User: The target is an archaeal RelE/StbE replicon stabilization toxin: MSYEIIVHSRAAKSIKELPKSHRAKLSEFLDTLKNNPVPFRKFDIKKLKGYQDRYRARFGDFRLTYQIDKKEKVILVLKLERRGRAYK
The starting antibody Fv is: VH: EVQLVESGGGLIQPGGSLRLSCVVSGFTVSDHHMSWIRQAPGKGLEWVSVINEAGLTDYADSVKGRFTISRDSSQNTLYLQMNSLRAEDTAVYYCARDDLDKYAWGQGTLVTVSS VL: DIQMTQSPSPLSASVGDRVTITCQASQDVYRFVNWYQQKPGKAPKLLIHDASNLEAGVPSRFSGSGSGTDFTFTISSLQPEDIATYYCQQELSYPHTFGGGTKVEIK

The predicted pose of the binder on its target:
């Protein structure tokens, strides 16, 4: 049984404004999550403490926060943010 | 300590313009989603606009084309430029850090649009 | 836009009563609902995020539940300091729409 991807408003706008190559990487990742919600062998993923099934995946200078809702069989994409402001 | 302090409200006639300011401290304004929310006297809350970390913006339909959200990271300040003001824009305007797990609101500034 | 329909409004109760406020979204918003408390002349205060997660420092008598379209906010034993207006808000999509508010008063 595959998971459905649901995108929070904070993430949706940021995803649409990503460069095309970044959107392609993210699309591949989200497709992977549908059948393998924690693909740690292929992607740089960290489980976030203090939450049930919330994770952060890193892709170059951006990172995606998502959460698995096993009961409803959905992956909730919560936030997309850019790394690297701290690297000035 | 996180603080958000709005200013720039006042009495203005319809068709006029105002710029609201929100000076923030305890965080960098450009590191978070920042929003303006308003509340007409005796009424509920209405989201007005957002600017995200990348500078991308969005607006409620009722203000689109008339209001502009912006920020100045060097002064750690969020702005709302309000043009072509209408009576229905009368409200207390709140500045908010509207970011996952990092919510904070200012105390608001009153804008009154009246003949 | 996603409509958030909040009831009751207003609500009168006695100190010690269990108070229940409901919010219904016009479409599935999953768990993306917040609850705010607002006292006269003050900014709204976030009490609950993500339907059920209590903010730090918020008394345990406050709770939230629900997912999808139906959400419930509960005060297990109403205290005098809980007199306020309460708002739900969805965050699935912009605009982040609010319910109409529930003013809680003491009988």
């Amino acid at each position: 049984m595959s998971y459905e991807i649901i995108v929070h408003s904070r993430a949706a706008k940021s995803i649409k404004e990503l460069p095309k190559s970044h959107r392609a990487k993210l699309s591949e990742f989200l497709d992977t999550l549908k059948n393998n919600p924690v693909p740690f062998r292929k992607f740089d993923i960290k489980k976030l403490k203090g939450y049930q099934d919330r994770y952060r995946a890193r892709f170059g200078d951006f990172r995606l926060t998502y959460q698995i809702d096993k009961k409803e069989k959905v992956i909730l994409v919560l936030k997309l943010e850019r790394r690297g402001r701290a690297y000035k | 300590e996180v603080q958000l302090v709005e200013s720039g409200g006042g009495l203005i006639q319809p068709g006029g313009s105002l710029r609201l300011s929100c000076v923030v401290s305890g965080f960098t304004v450009s590191d978070h989603h920042m929003s303006w929310i308003r509340q007409a006297p005796g009424k509920g809350l209405e989201w007005v606009s957002v600017i995200n970390e990348a500078g991308l913006t969005d607006y409620a339909d009722s203000v689109k084309g008339r209001f502009t959200i912006s920020r100045d990271s060097s002064q750690n300040t969020l702005y709302l430029q309000m043009n072509s003001l209408r009576a229905e824009d009368t409200a207390v305007y709140y500045c908010a850090r509207d970011d996952l797990d990092k919510y904070a609101w200012g105390q608001g500034t009153l804008v009154t649009v009246s003949s | 836009d996603i409509q958030m329909t909040q009831s009751p409004s207003p609500l009168s109760a006695s100190v010690g009563d269990r108070v229940t406020i409901t919010c219904q979204a016009s479409q599935d918003v999953y768990r993306f609902v917040n609850w705010y408390q607002q006292k006269p002349g003050k900014a709204p205060k976030l009490l609950i995020h993500d339907a059920s997660n209590l903010e730090a420092g918020v008394p345990s008598r406050f709770s939230g539940s629900g997912s999808g379209t139906d959400f419930t906010f509960t005060i297990s034993s109403l205290q005098p300091e809980d007199i306020a207006t309460y708002y739900c808000q969805q965050e699935l999509s912009y605009p982040h729409t609010f319910g109409g508010g529930t003013k809680v008063e003491i009988k």
Where does it sit?

Advisor: It covers the target's loop from His8 to Arg10, helix residues Lys13 and Glu17, and strand residues including Ile6, Arg54, Leu76, Leu78 and Lys79. Numbering is sequential along each chain, and residues without a heavy-chain or light-chain label are the target's. All structures and binding effects here come from computation, not measurement.

User: What does heavy-chain G55A do?

Advisor: Predicted affinity is lower. This CDR-H2 glycine has no steady target contact, and with alanine the complex cannot be placed reliably. The loop may need a backbone shape that glycine adopts more easily.

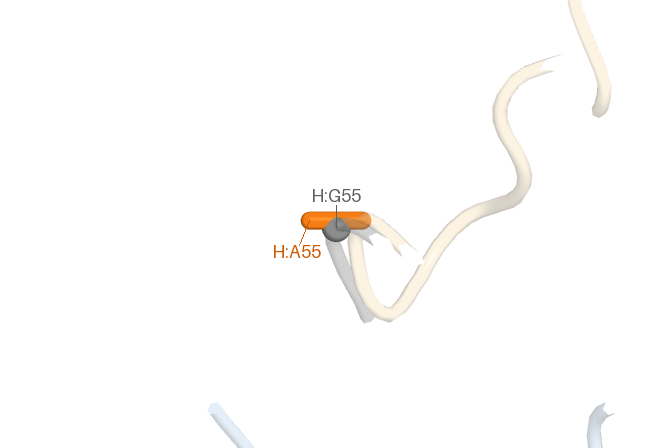
Heavy-chain G55A has no target residue near enough to draw; close-ups show old side chains gray, new ones orange and target residues blue. In every panel, a dashed line is a polar contact in that particular model; the text goes by what most predictions agree on, which may be fewer bonds.

User: And heavy-chain K102A?

Advisor: The predicted effect is positive, making this the best design so far. Neither residue at this CDR-H3 position holds a target contact, but heavy-chain Asp31 gains a backbone hydrogen bond to Arg85. Removing a positive charge may help against this basic surface.

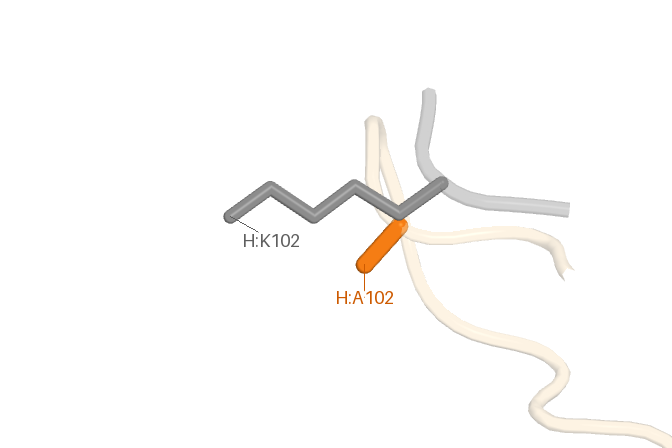
Heavy-chain K102A, with no target residue close enough to show.

User: What about heavy-chain D31E?

Advisor: It is predicted to be tolerated, with essentially no change, so aspartate stays. The longer glutamate in CDR-H1 loses the backbone hydrogen bond to Arg85 and only grazes Ala86, suggesting that bond matters little.

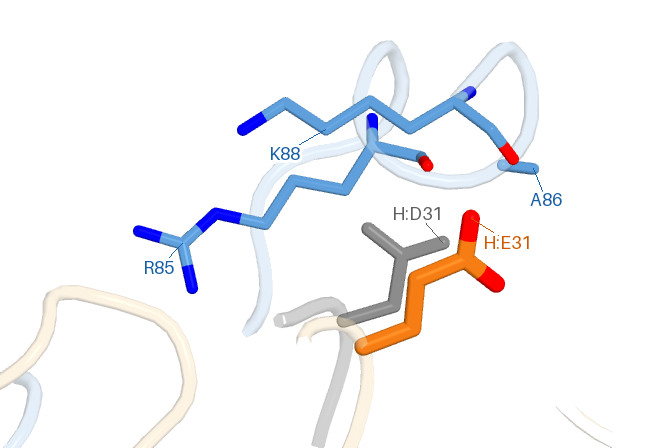
Heavy-chain D31E beside target Arg85, Ala86 and Lys88.

User: How does heavy-chain E53K fare?

Advisor: The variant is much less likely to bind, by the model. The CDR-H2 glutamate rests against Arg85, while lysine leaves the docking uncertain. Reversing the charge probably introduces repulsion.

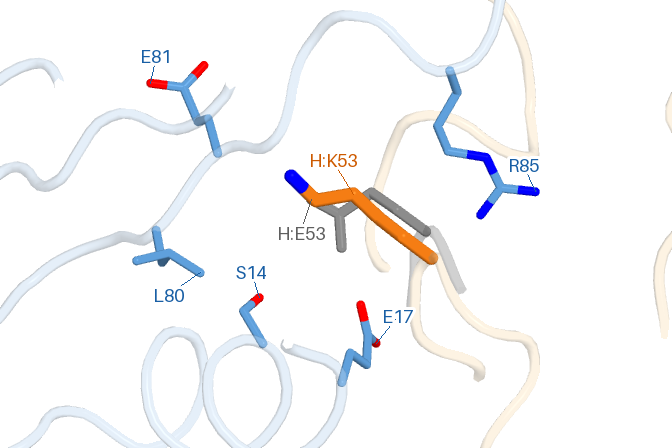
Heavy-chain E53K with target Glu17, Glu81 and Arg85 among its neighbours.

User: And heavy-chain Y103D?

Advisor: It is predicted to be very damaging. The CDR-H3 tyrosine hydrogen-bonds to Arg10, and aspartate yields no dependable structure. Although its charge suits arginine, it may lack the reach or the ring's support for the loop.

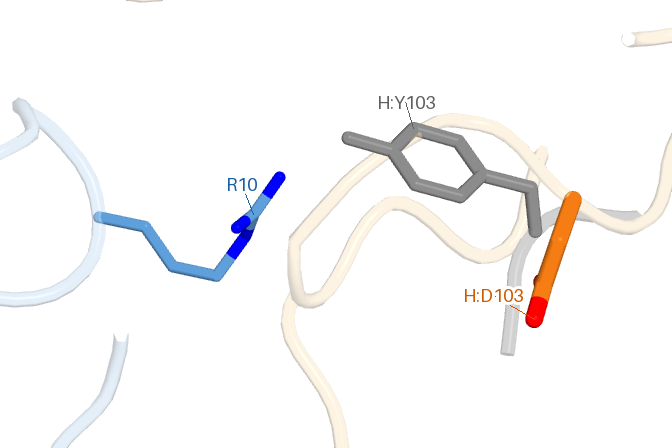
Heavy-chain Y103D, overlaid on the earlier pose, near target Arg10.

User: What happens with heavy-chain D99S?

Advisor: Predicted affinity is far lower. This CDR-H3 aspartate forms salt bridges with Arg10 and Lys79. Neutral serine can form neither, which may be why the model finds no convincing arrangement.

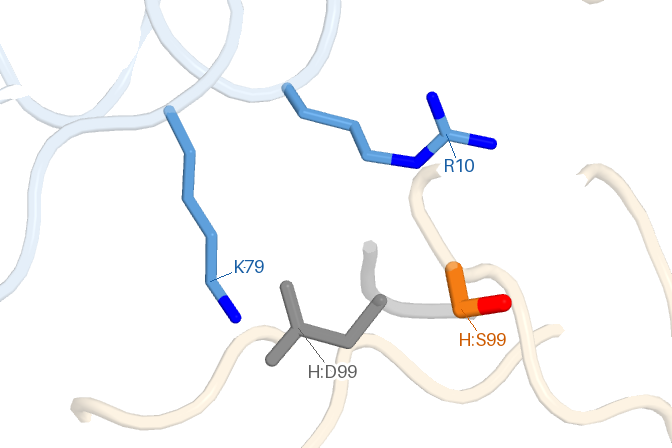
Heavy-chain D99S with target Arg10 and Lys79.

User: What about light-chain Y30L?

Advisor: This variant is predicted to bind much more weakly. The CDR-L1 tyrosine lies against Ile6, and with leucine the binding geometry is unresolved. Hydrophobicity alone seems insufficient; the broad ring or its hydroxyl may matter.

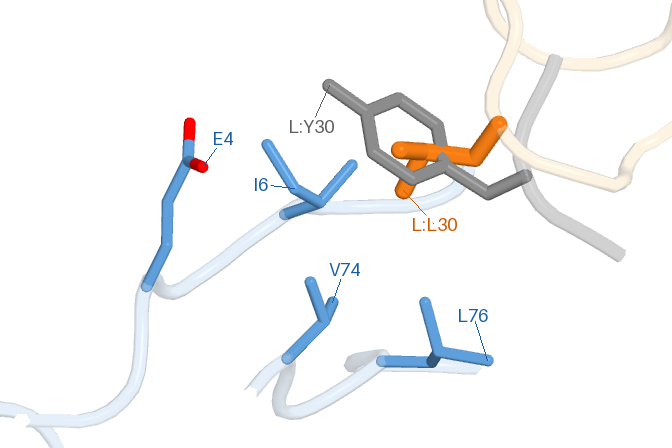
Light-chain Y30L near target Ile6, Val74 and Leu76.

User: And heavy-chain A102D?

Advisor: The predicted effect is negative, so alanine stays. Neither residue makes steady target contact. Heavy-chain Leu100 picks up Thr65, while heavy-chain Asn52 loses Lys13. Since alanine outperforms both lysine and aspartate, the loop may prefer something small and neutral here, rather than simply more negative charge.

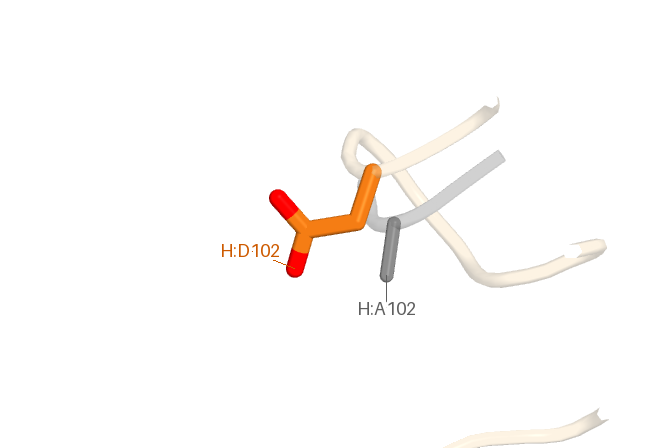
Heavy-chain A102D, with no target residue within drawing range.

User: What does heavy-chain L100R do?

Advisor: By the model, binding is far less likely. The CDR-H3 leucine nestles against Leu78 and Lys79, and arginine gives no trustworthy placement. It probably spoils a hydrophobic fit while bringing positive charge into a basic region.

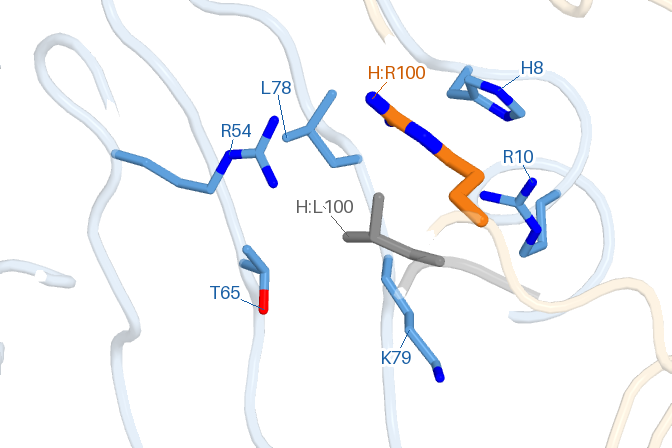
Heavy-chain L100R, overlaid on the earlier pose, near target Arg10, Arg54, Leu78 and Lys79.

User: How about heavy-chain D99Y?

Advisor: The predicted effect is strongly negative. Tyrosine cannot replace the salt bridges to Arg10 and Lys79, and no reliable complex emerges. Bulk may contribute, but small serine also fares badly, pointing to the lost charge.

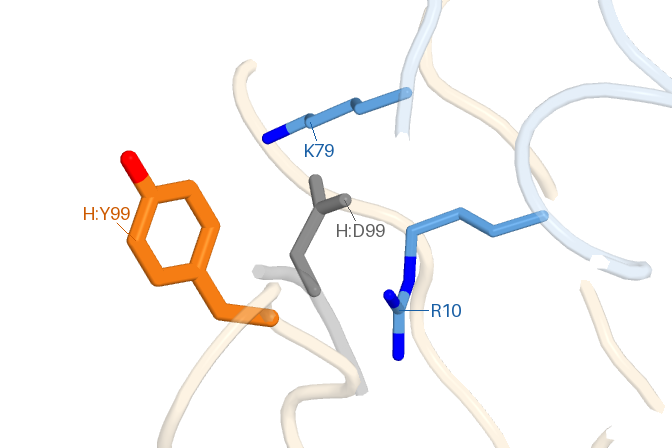
Heavy-chain D99Y beside target Arg10 and Lys79.

User: And light-chain R31G?

Advisor: That swap is predicted to be highly damaging. The CDR-L1 arginine leans on Leu76, and with glycine the model cannot dock the antibody with confidence. Glycine removes that side chain and may also loosen the loop.

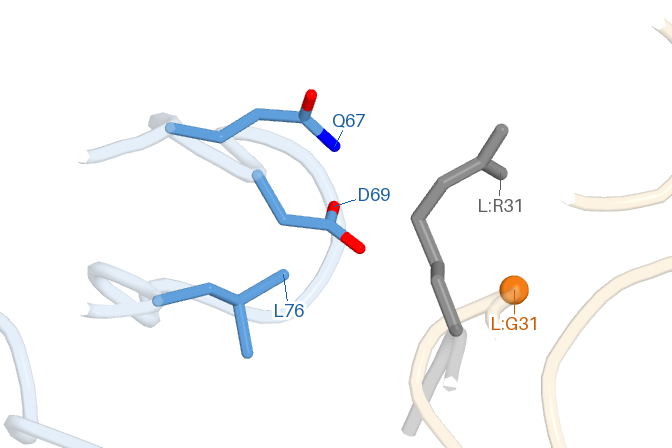
Light-chain R31G near target Gln67, Asp69 and Leu76.

User: What about heavy-chain D99N?

Advisor: Predicted affinity is much lower, and the pose is doubtful. Asparagine has nearly aspartate's shape but cannot form its salt bridges to Arg10 and Lys79. Together with serine and tyrosine, this suggests that the negative charge is what counts.

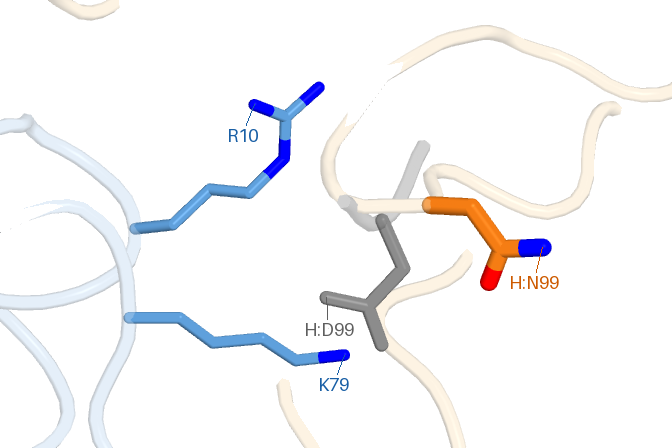
Heavy-chain D99N facing target Arg10 and Lys79.

User: What happens with light-chain E91D?

Advisor: The variant is predicted to bind much more tightly and becomes the best design so far. In CDR-L3, aspartate keeps glutamate's contacts with His8 and Ser9 and adds a backbone hydrogen bond to His8, though the Arg10 salt bridge is absent in this model.

Elsewhere, heavy-chain Asn52 trades Lys13 packing for a hydrogen bond to Ser14, heavy-chain Glu53 gains a salt bridge with Lys79, and heavy-chain Leu100 meets Arg10. Heavy-chain Asp31 loses Arg85, and heavy-chain Ala54 loses Glu17. The shorter acid may let the whole interface seat better.

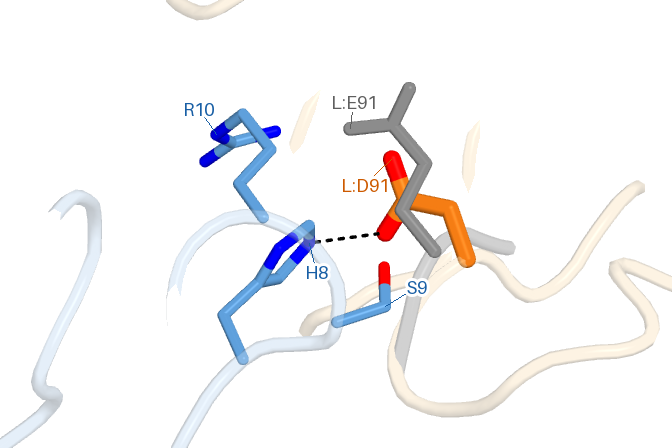
Light-chain E91D with target His8, Ser9 and Arg10.

User: And light-chain S93D?

Advisor: It is predicted to bind far more weakly. Serine and aspartate at this CDR-L3 position both just brush Ser9, so the contacts do not explain the drop.

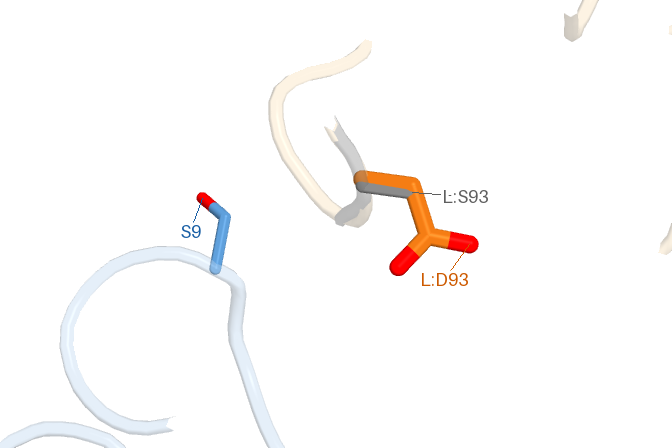
Light-chain S93D next to target Ser9.

User: How does heavy-chain H33Y fare?

Advisor: It is predicted to be advantageous and is carried forward. Like histidine, this CDR-H1 tyrosine lies against Arg10 and hydrogen-bonds to its backbone, but it also reaches Lys79. Heavy-chain Asp98 and heavy-chain Tyr103 regain bonds to Arg10, while heavy-chain Leu100 loses Arg10 and light-chain Arg31 loses Leu76. The larger ring plausibly fits better against the two long basic side chains.

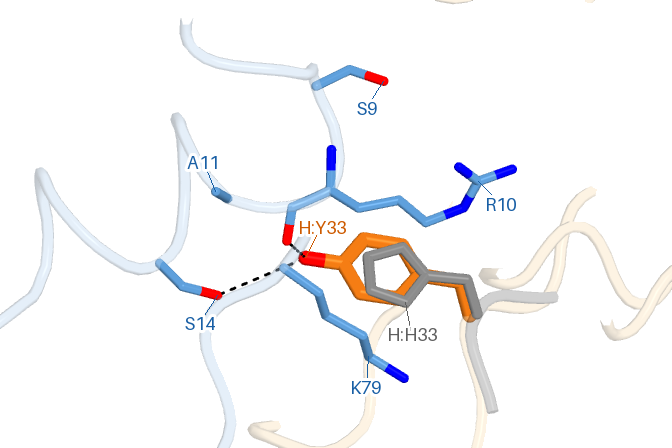
Heavy-chain H33Y with nearby target residues, including Arg10 and Lys79.

User: Which design is best overall?

Advisor: The one combining heavy-chain K102A, light-chain E91D and heavy-chain H33Y, with a confidently modelled interface and far higher predicted affinity than the start: VH: EVQLVESGGGLIQPGGSLRLSCVVSGFTVSDHYMSWIRQAPGKGLEWVSVINEAGLTDYADSVKGRFTISRDSSQNTLYLQMNSLRAEDTAVYYCARDDLDAYAWGQGTLVTVSS VL: DIQMTQSPSPLSASVGDRVTITCQASQDVYRFVNWYQQKPGKAPKLLIHDASNLEAGVPSRFSGSGSGTDFTFTISSLQPEDIATYYCQQDLSYPHTFGGGTKVEIK

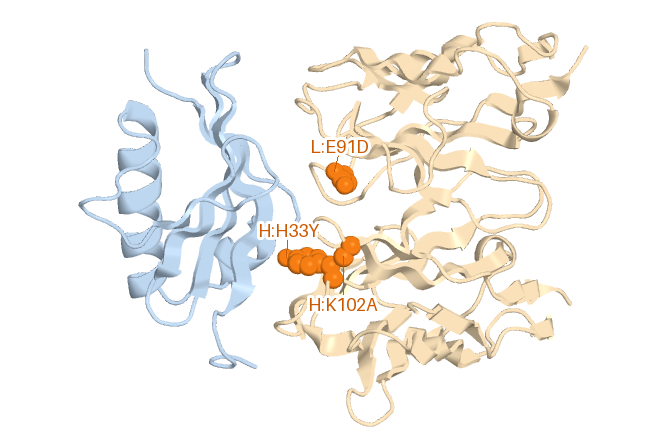
The final complex, with the target pale blue, the binder pale orange and changed side chains as orange spheres.

User: What does this target want from a binder?

Advisor: The predictions favor acids and aromatic rings around Arg10 and Lys79. In the final model, heavy-chain Glu53 and heavy-chain Asp99 pair with Lys79, while heavy-chain Asp98 and light-chain Asp91 pair with Arg10. That short light-chain acid also anchors His8 and Ser9. Heavy-chain Tyr33 spans both basic residues, and heavy-chain Tyr103 hydrogen-bonds to Arg10.

The strand patch of Ile6, Leu76 and Leu78 suits hydrophobic partners: heavy-chain Leu100, light-chain Tyr30 and light-chain Phe32, the last untested by swaps. Heavy-chain Gly55, heavy-chain Ala102 and light-chain Arg31 also appear worth keeping, despite lacking steady contacts in the final model.

The predictions argue against neutralizing heavy-chain Asp99, placing positive charge at heavy-chain 53 or 100, and adding acids indiscriminately: aspartate at heavy-chain 102, heavy-chain 103 or light-chain 93 lowers predicted affinity.